Biochemist: The target is precorrin-3B methylase from Metasolibacillus, possibly just one domain of it.

Target sequence: MNQVQKMFTTMPTKTFATLKEQGDYTCLSVAPGIVNKHFTAQQLLTIAQLAGETGAIKYSAAHRLLVSVETARVEEVTAAFQEVDLYIYPAGNVATFKWCDFCDGEKLHAKDLAEQLFTEVEGLATKYRLRIGFNACASACYNAVYDDIALVYYQEQVDIWVGAVPMGRHAKPGKLVAKKVPAQDITGLLIALLNFYNTNAKDNEEFYKFAKRQQFFQEWLEQYRGNAI

Starting minibinder: GKPLSPESLKKVKELIKEAQEVIKSKSPDAAEKVEELIEEIVEEVKKSGGYTKKQYNYVMFALLKLANRQKGISPRYVLDLVNSIQN

Predicted complex (target, then binder):
Amino acid sequence: MNQVQKMFTTMPTKTFATLKEQGDYTCLSVAPGIVNKHFTAQQLLTIAQLAGETGAIKYSAAHRLLVSVETARVEEVTAAFQEVDLYIYPAGNVATFKWCDFCDGEKLHAKDLAEQLFTEVEGLATKYRLRIGFNACASACYNAVYDDIALVYYQEQVDIWVGAVPMGRHAKPGKLVAKKVPAQDITGLLIALLNFYNTNAKDNEEFYKFAKRQQFFQEWLEQYRGNAI
Amino acid sequence: GKPLSPESLKKVKELIKEAQEVIKSKSPDAAEKVEELIEEIVEEVKKSGGYTKKQYNYVMFALLKLANRQKGISPRYVLDLVNSIQN
């Protein structure tokens, strides 16, 4: 069993308004793989078969399928999805990590860094659900400035954007808070940032609200930059 | 919190420097040695009985940079060790 499967968490029970009258359903957030953005025919067949005539499949703004199945079947469905290499995102107050598709896998120059970040960050408990995005170049195709924490890689350096509100009445891009962080330091800095958030945020404080206290944030980041070991 | 004693701070800095030298050596057992040094630094801070917030951040950033620069050490594991200082 690989590290990705070990990091998988049990999906929480969700009730959609249109599905409440059909009994208890659980929504699984499903992707064709961590890097891979192409569903195979077998993956789609498996999703359709396990959702059945009464389940719901929704294409989401986060580039994944939301598959509603009866809660009693979640273990069966999860196992079947894993057998065909579908990735199921963890739910709840955890960090989730997404990355760009590396131009359909043709430009893999930062893939090792992205895999390291995923290994260290995916599923890490946080004060509130926290979405982290990695873009392997300045084109930032995966909406870099609209994640809670966005990483934009360029020439062995990373820019860090924080505090976006991706949707709704108050939608806004994040703010650039660090430029040209050496790629070799980014994993530890990201982990330190998550620890800083978890230590200093109020219970259930959304990351963008926490990030508004950027004066403290920037002073903290300056201490990282001034740490001349 | 009360600051680290000058003696503890000196030892912490010496251990960090030693870990940096191990990383530079590229020894086959460097990861194990650096991890042991990281653990020793954490224990020295715990034994001191006090530290300022600035000193805590110094140690945290120093140790995470060591973990980033030595293949085979998980920054997540190092963060857990650093968090144990706050107990």

Structural biologist: Every structure and change in binding here is a computed prediction, not an experimental observation.

Biochemist: What does M60E do in the binder's third helix?

Structural biologist: Met60 rests against the target's Ala192 and Trp220. With glutamate, predicted binding is reduced and no reliable pose emerges. A charge probably suits that nonpolar patch poorly.

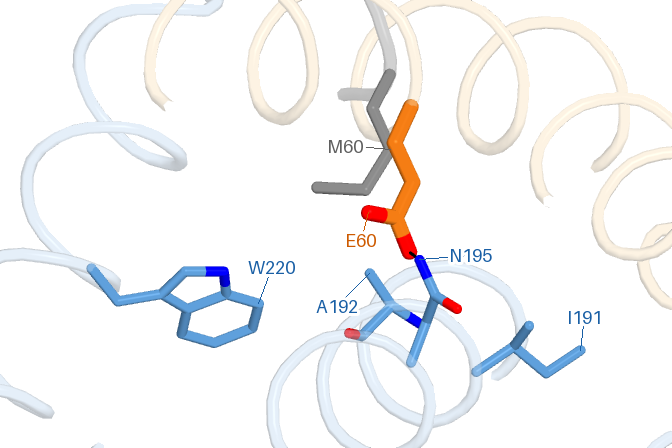
M60E near target residues Ala192 and Trp220, with the old side chain gray, the new one orange and the target's residues blue. Dashes in these pictures mark polar contacts in a single prediction; the description keeps to bonds found in a majority of the models.

Biochemist: And A62Y, in the same helix?

Structural biologist: Ala62 only grazes the target's Asn227 and Ile229. The modelled interaction gets weaker, and the binder's placement becomes uncertain. The ring may be too bulky here.

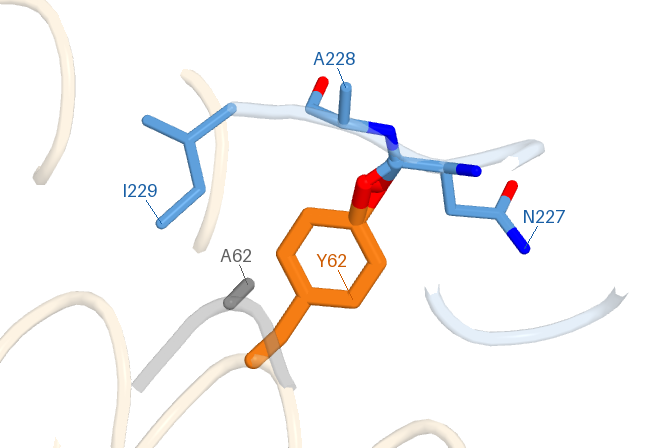
A62Y beside target residues Asn227, Ala228 and Ile229.

Biochemist: What about K65W, a turn further along?

Structural biologist: Lys65 hydrogen-bonds to the target backbone at Tyr224 and Asn227 and lies against Tyr224 and Ile229. Tryptophan is predicted to destabilize the complex, leaving no dependable arrangement. It likely cannot reproduce those bonds.

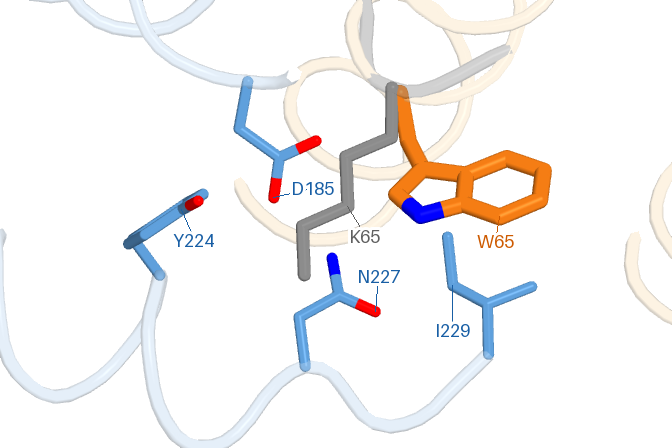
K65W laid onto the parent's pose, with target residues Asp185, Tyr224, Asn227 and Ile229.

Biochemist: How does L4M fare?

Structural biologist: Leu4, in a loop near the binder's N-terminus, has no lasting contact with the target. Predicted affinity falls, and the docking is unresolved. Contacts don't explain this. The starting pose may be easily upset, so chemical explanations for losing it are tentative.

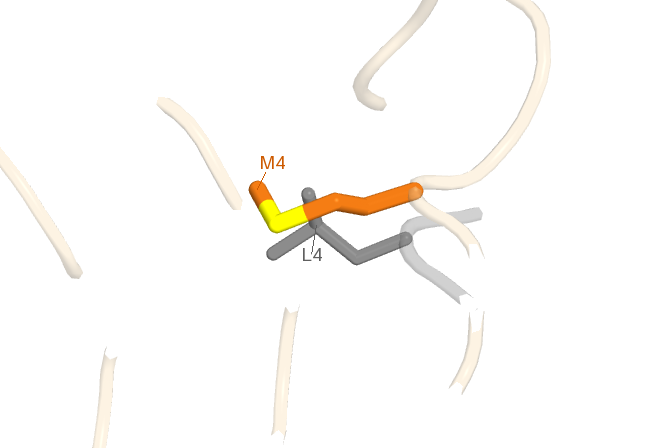
L4M, with no target residue close enough to draw.

Biochemist: What happens with L64R, in the third helix?

Structural biologist: Leu64 covers the target's Gly188 and Ala192. The modelled interaction gets weaker, with no convincing pose. Those small residues present a flat, nonpolar helix face, probably a poor home for a long, charged side chain.

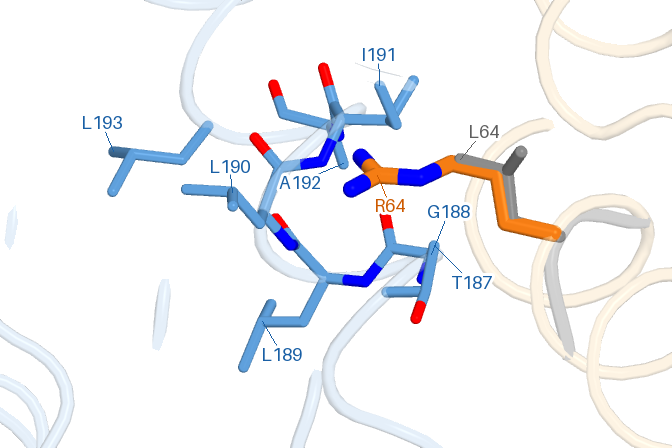
L64R laid onto the parent's pose, with the target stretch from Thr187 to Leu193.

Biochemist: And P75W, in the fourth helix?

Structural biologist: Pro75 sits against the target's Glu120. Predicted binding is reduced, and the binder finds no clear seat. Tryptophan may crowd the site, and proline's rigidity may help start the helix.

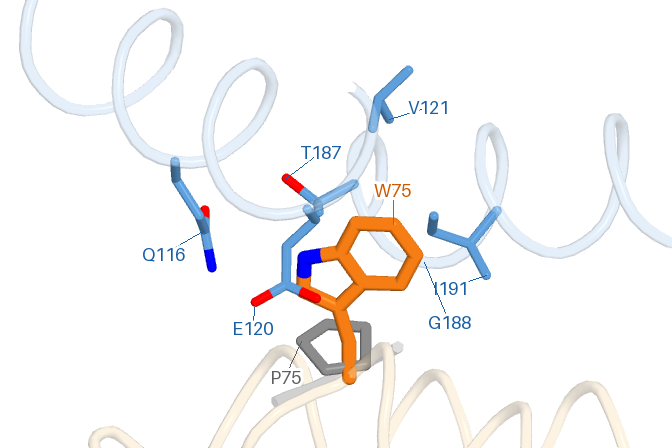
P75W laid onto the parent's pose, with target residues including Glu120, Thr187 and Ile191.

Biochemist: What does K65M do?

Structural biologist: It replaces the lysine that bonds to the target backbone at Tyr224 and Asn227. Predicted affinity falls, without a trustworthy pose. Methionine is similarly slender, which suggests the amino group matters beyond shape.

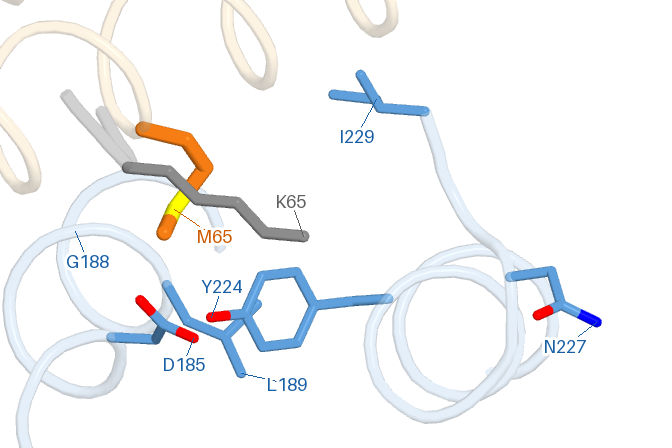
K65M among target residues including Asp185, Tyr224, Asn227 and Ile229.

Biochemist: What about L79E, in the fourth helix?

Structural biologist: Leu79 leans on the target's Ile191 and Asn195. Glutamate is predicted to destabilize the complex, and its geometry is left in doubt. Pressing a carboxylate against isoleucine probably costs both hydration and hydrophobic contact.

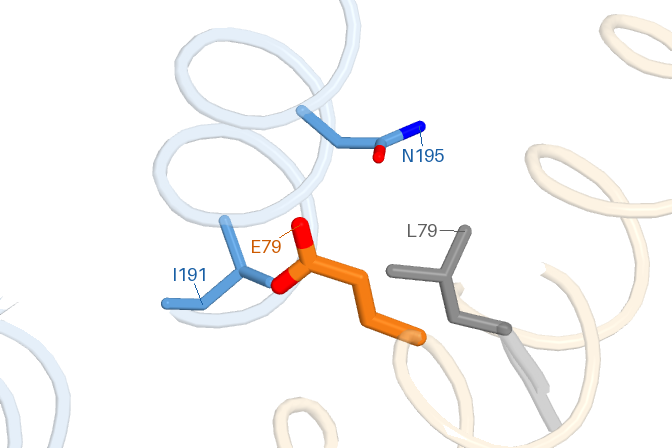
L79E next to target residues Ile191 and Asn195.

Biochemist: And K65P?

Structural biologist: Lys65, again, reaches the target's Tyr224, Asn227 and Ile229. The modelled interaction gets weaker, with no settled pose. Like tryptophan and methionine, proline lacks the amino group, and it may also kink the helix.

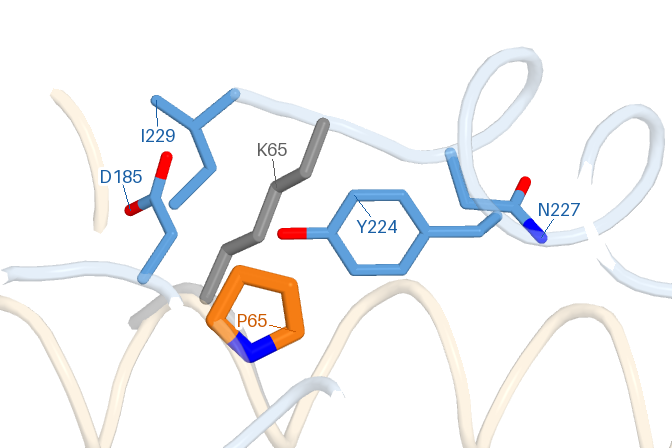
K65P with target residues Asp185, Tyr224, Asn227 and Ile229.

Biochemist: How about S74H, in the loop before the fourth helix?

Structural biologist: Ser74 hydrogen-bonds to the target's Glu120. With histidine, predicted binding is reduced and the placement is unreliable. The larger ring perhaps cannot bond from the same short distance.

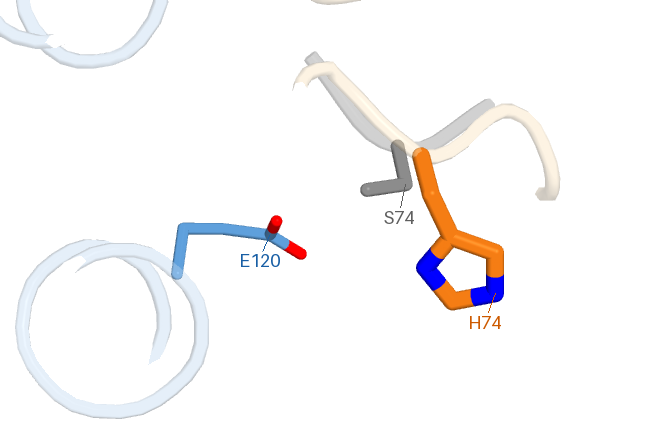
S74H beside the target's Glu120.

Biochemist: What does R69Y do, back in the third helix?

Structural biologist: Arg69 forms a salt bridge with the target's Asp185. Predicted affinity rises sharply, and this variant becomes the parent sequence. Tyr69 hydrogen-bonds to Asp185 and lies against it, Gln184 and Ile229. The binder's Lys65 also gains contact with the target's Asn227, and its Asn68 with Gln184. A broad ring that retains a polar link probably offers more than the flexible charge pair.

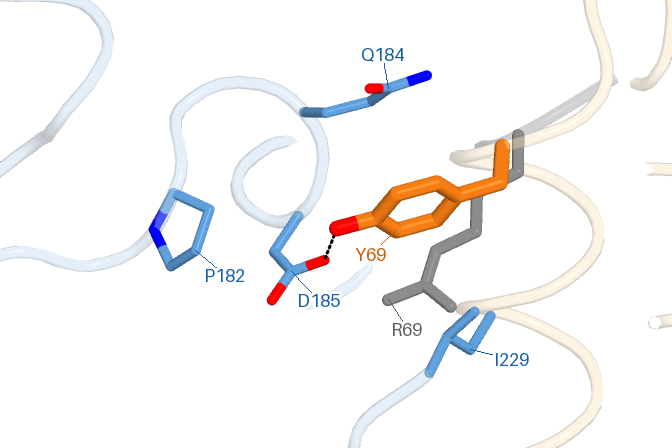
R69Y with target residues Pro182, Gln184, Asp185 and Ile229.

Biochemist: And A62T on that background?

Structural biologist: Ala62 now just brushes the target's Asn227. The modelled interaction gets stronger, so the parent sequence takes on this substitution too. Thr62 hydrogen-bonds to Asn227 and touches Ile229. The binder's Leu66 also meets Ile229, while the backbones of its Lys54 and Tyr58 bond to the target's Gln223 and Asn227, respectively. A small polar group seems to fit where tyrosine may not, though tyrosine was in a different parent.

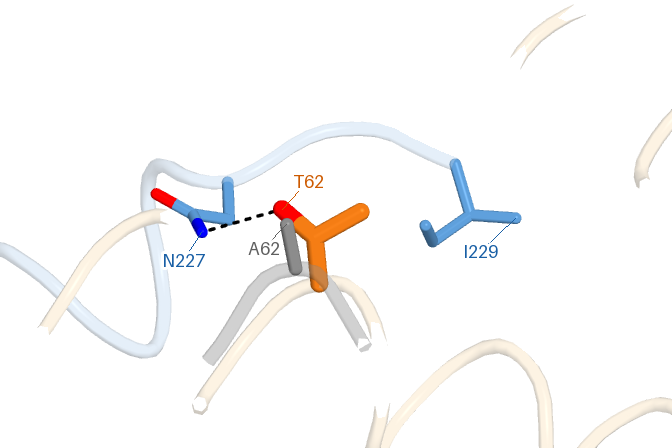
A62T beside target residues Asn227 and Ile229.

Biochemist: What happens with Y58Q, one turn earlier?

Structural biologist: Tyr58 bonds to the target's Asn227 through its backbone. Predicted binding is reduced, and the parent sequence stays. Gln58 hardly reaches Asn227, and the binder loses hydrogen bonds from Lys54 to the target's Gln223 and from Asn83 to its Asn195. Glutamine has the same backbone, so the ring may help indirectly by positioning the helix.

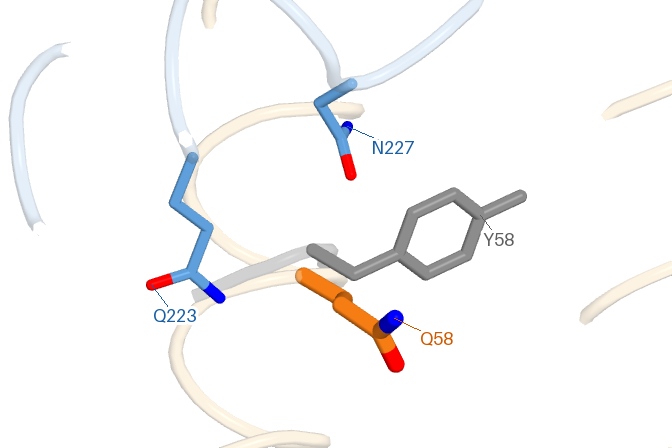
Y58Q near target residues Gln223 and Asn227.

Biochemist: What about N68S, also in the third helix?

Structural biologist: Asn68 hydrogen-bonds to the target backbone at Gln184 and Gly188 and rests on Gln184. Predicted binding is greatly improved, making this the new parent sequence. Ser68 keeps both bonds and sits against Asp185. The binder's Lys65 gains a salt bridge to Asp185, its Tyr69 gains packing there, and its Pro75 meets Gly188. The backbone bonds from binder residues Lys54 and Tyr58 disappear, as does Phe61's contact with the target's Ala192. The shorter side chain probably lets this end of the helix settle closer.

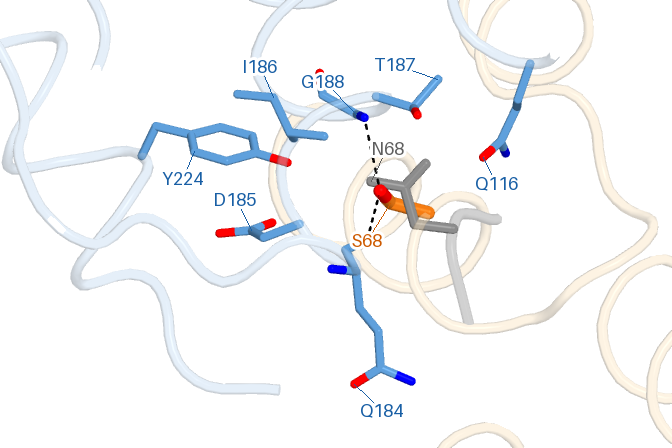
N68S with target residues including Gln184, Asp185 and Gly188.

Biochemist: And N57L, earlier in that helix?

Structural biologist: Asn57 makes only glancing contact with the target's Gln223. Predicted affinity falls steeply, so the parent sequence stands. Leu57 reaches the target's Trp220, Phe61 regains the target's Ala192, and Tyr69 bonds to its Asp185. However, Lys65 loses its salt bridge, and Ser68 loses its Gln184 bond and Asp185 contact. The new hydrophobic contact may tilt the helix away from more valuable ones.

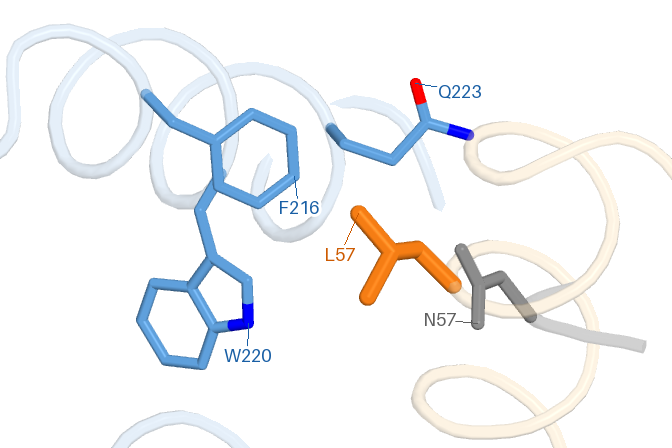
N57L near target residues Phe216, Trp220 and Gln223.

Biochemist: Which design comes out best overall?

Structural biologist: The one combining R69Y, A62T and N68S. Its predicted binding is greatly improved over the start, and its interface is modelled with confidence.

Final sequence: GKPLSPESLKKVKELIKEAQEVIKSKSPDAAEKVEELIEEIVEEVKKSGGYTKKQYNYVMFTLLKLASYQKGISPRYVLDLVNSIQN

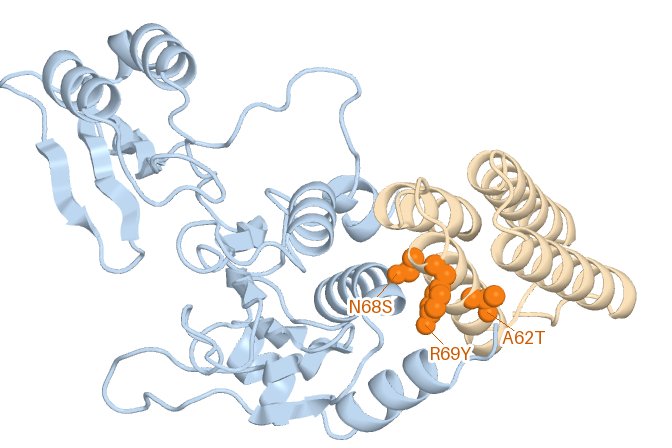
The final complex, with the target pale blue, the binder pale orange and side chains that differ from the start as orange spheres.

Biochemist: So what does this target want from a binder?

Structural biologist: The predictions favor a third helix closely fitted to the target's Gln184, Asp185 and Gly188: a small hydrogen-bonding residue at binder position 68, tyrosine at 69, and lysine at 65 bridging Asp185 and the Tyr224 backbone. Position 62 suits a compact polar partner for the target's Asn227, and tyrosine is preferred to glutamine at 58.

Nonpolar contacts complete that face, with the binder's Phe61 on the target's Trp220 and Tyr224, Leu64 on Ala192, and Leu66 on Ile229. Alongside, the binder's Ser74, Pro75 and Arg76 hold the target's Glu120, and its Leu79 covers Ile191.

The predictions disfavor leucine at binder position 57 and, more tentatively given the apparently fragile starting pose, charges at 60, 64 and 79, bulky rings at 62, 74 and 75, and replacing Lys65.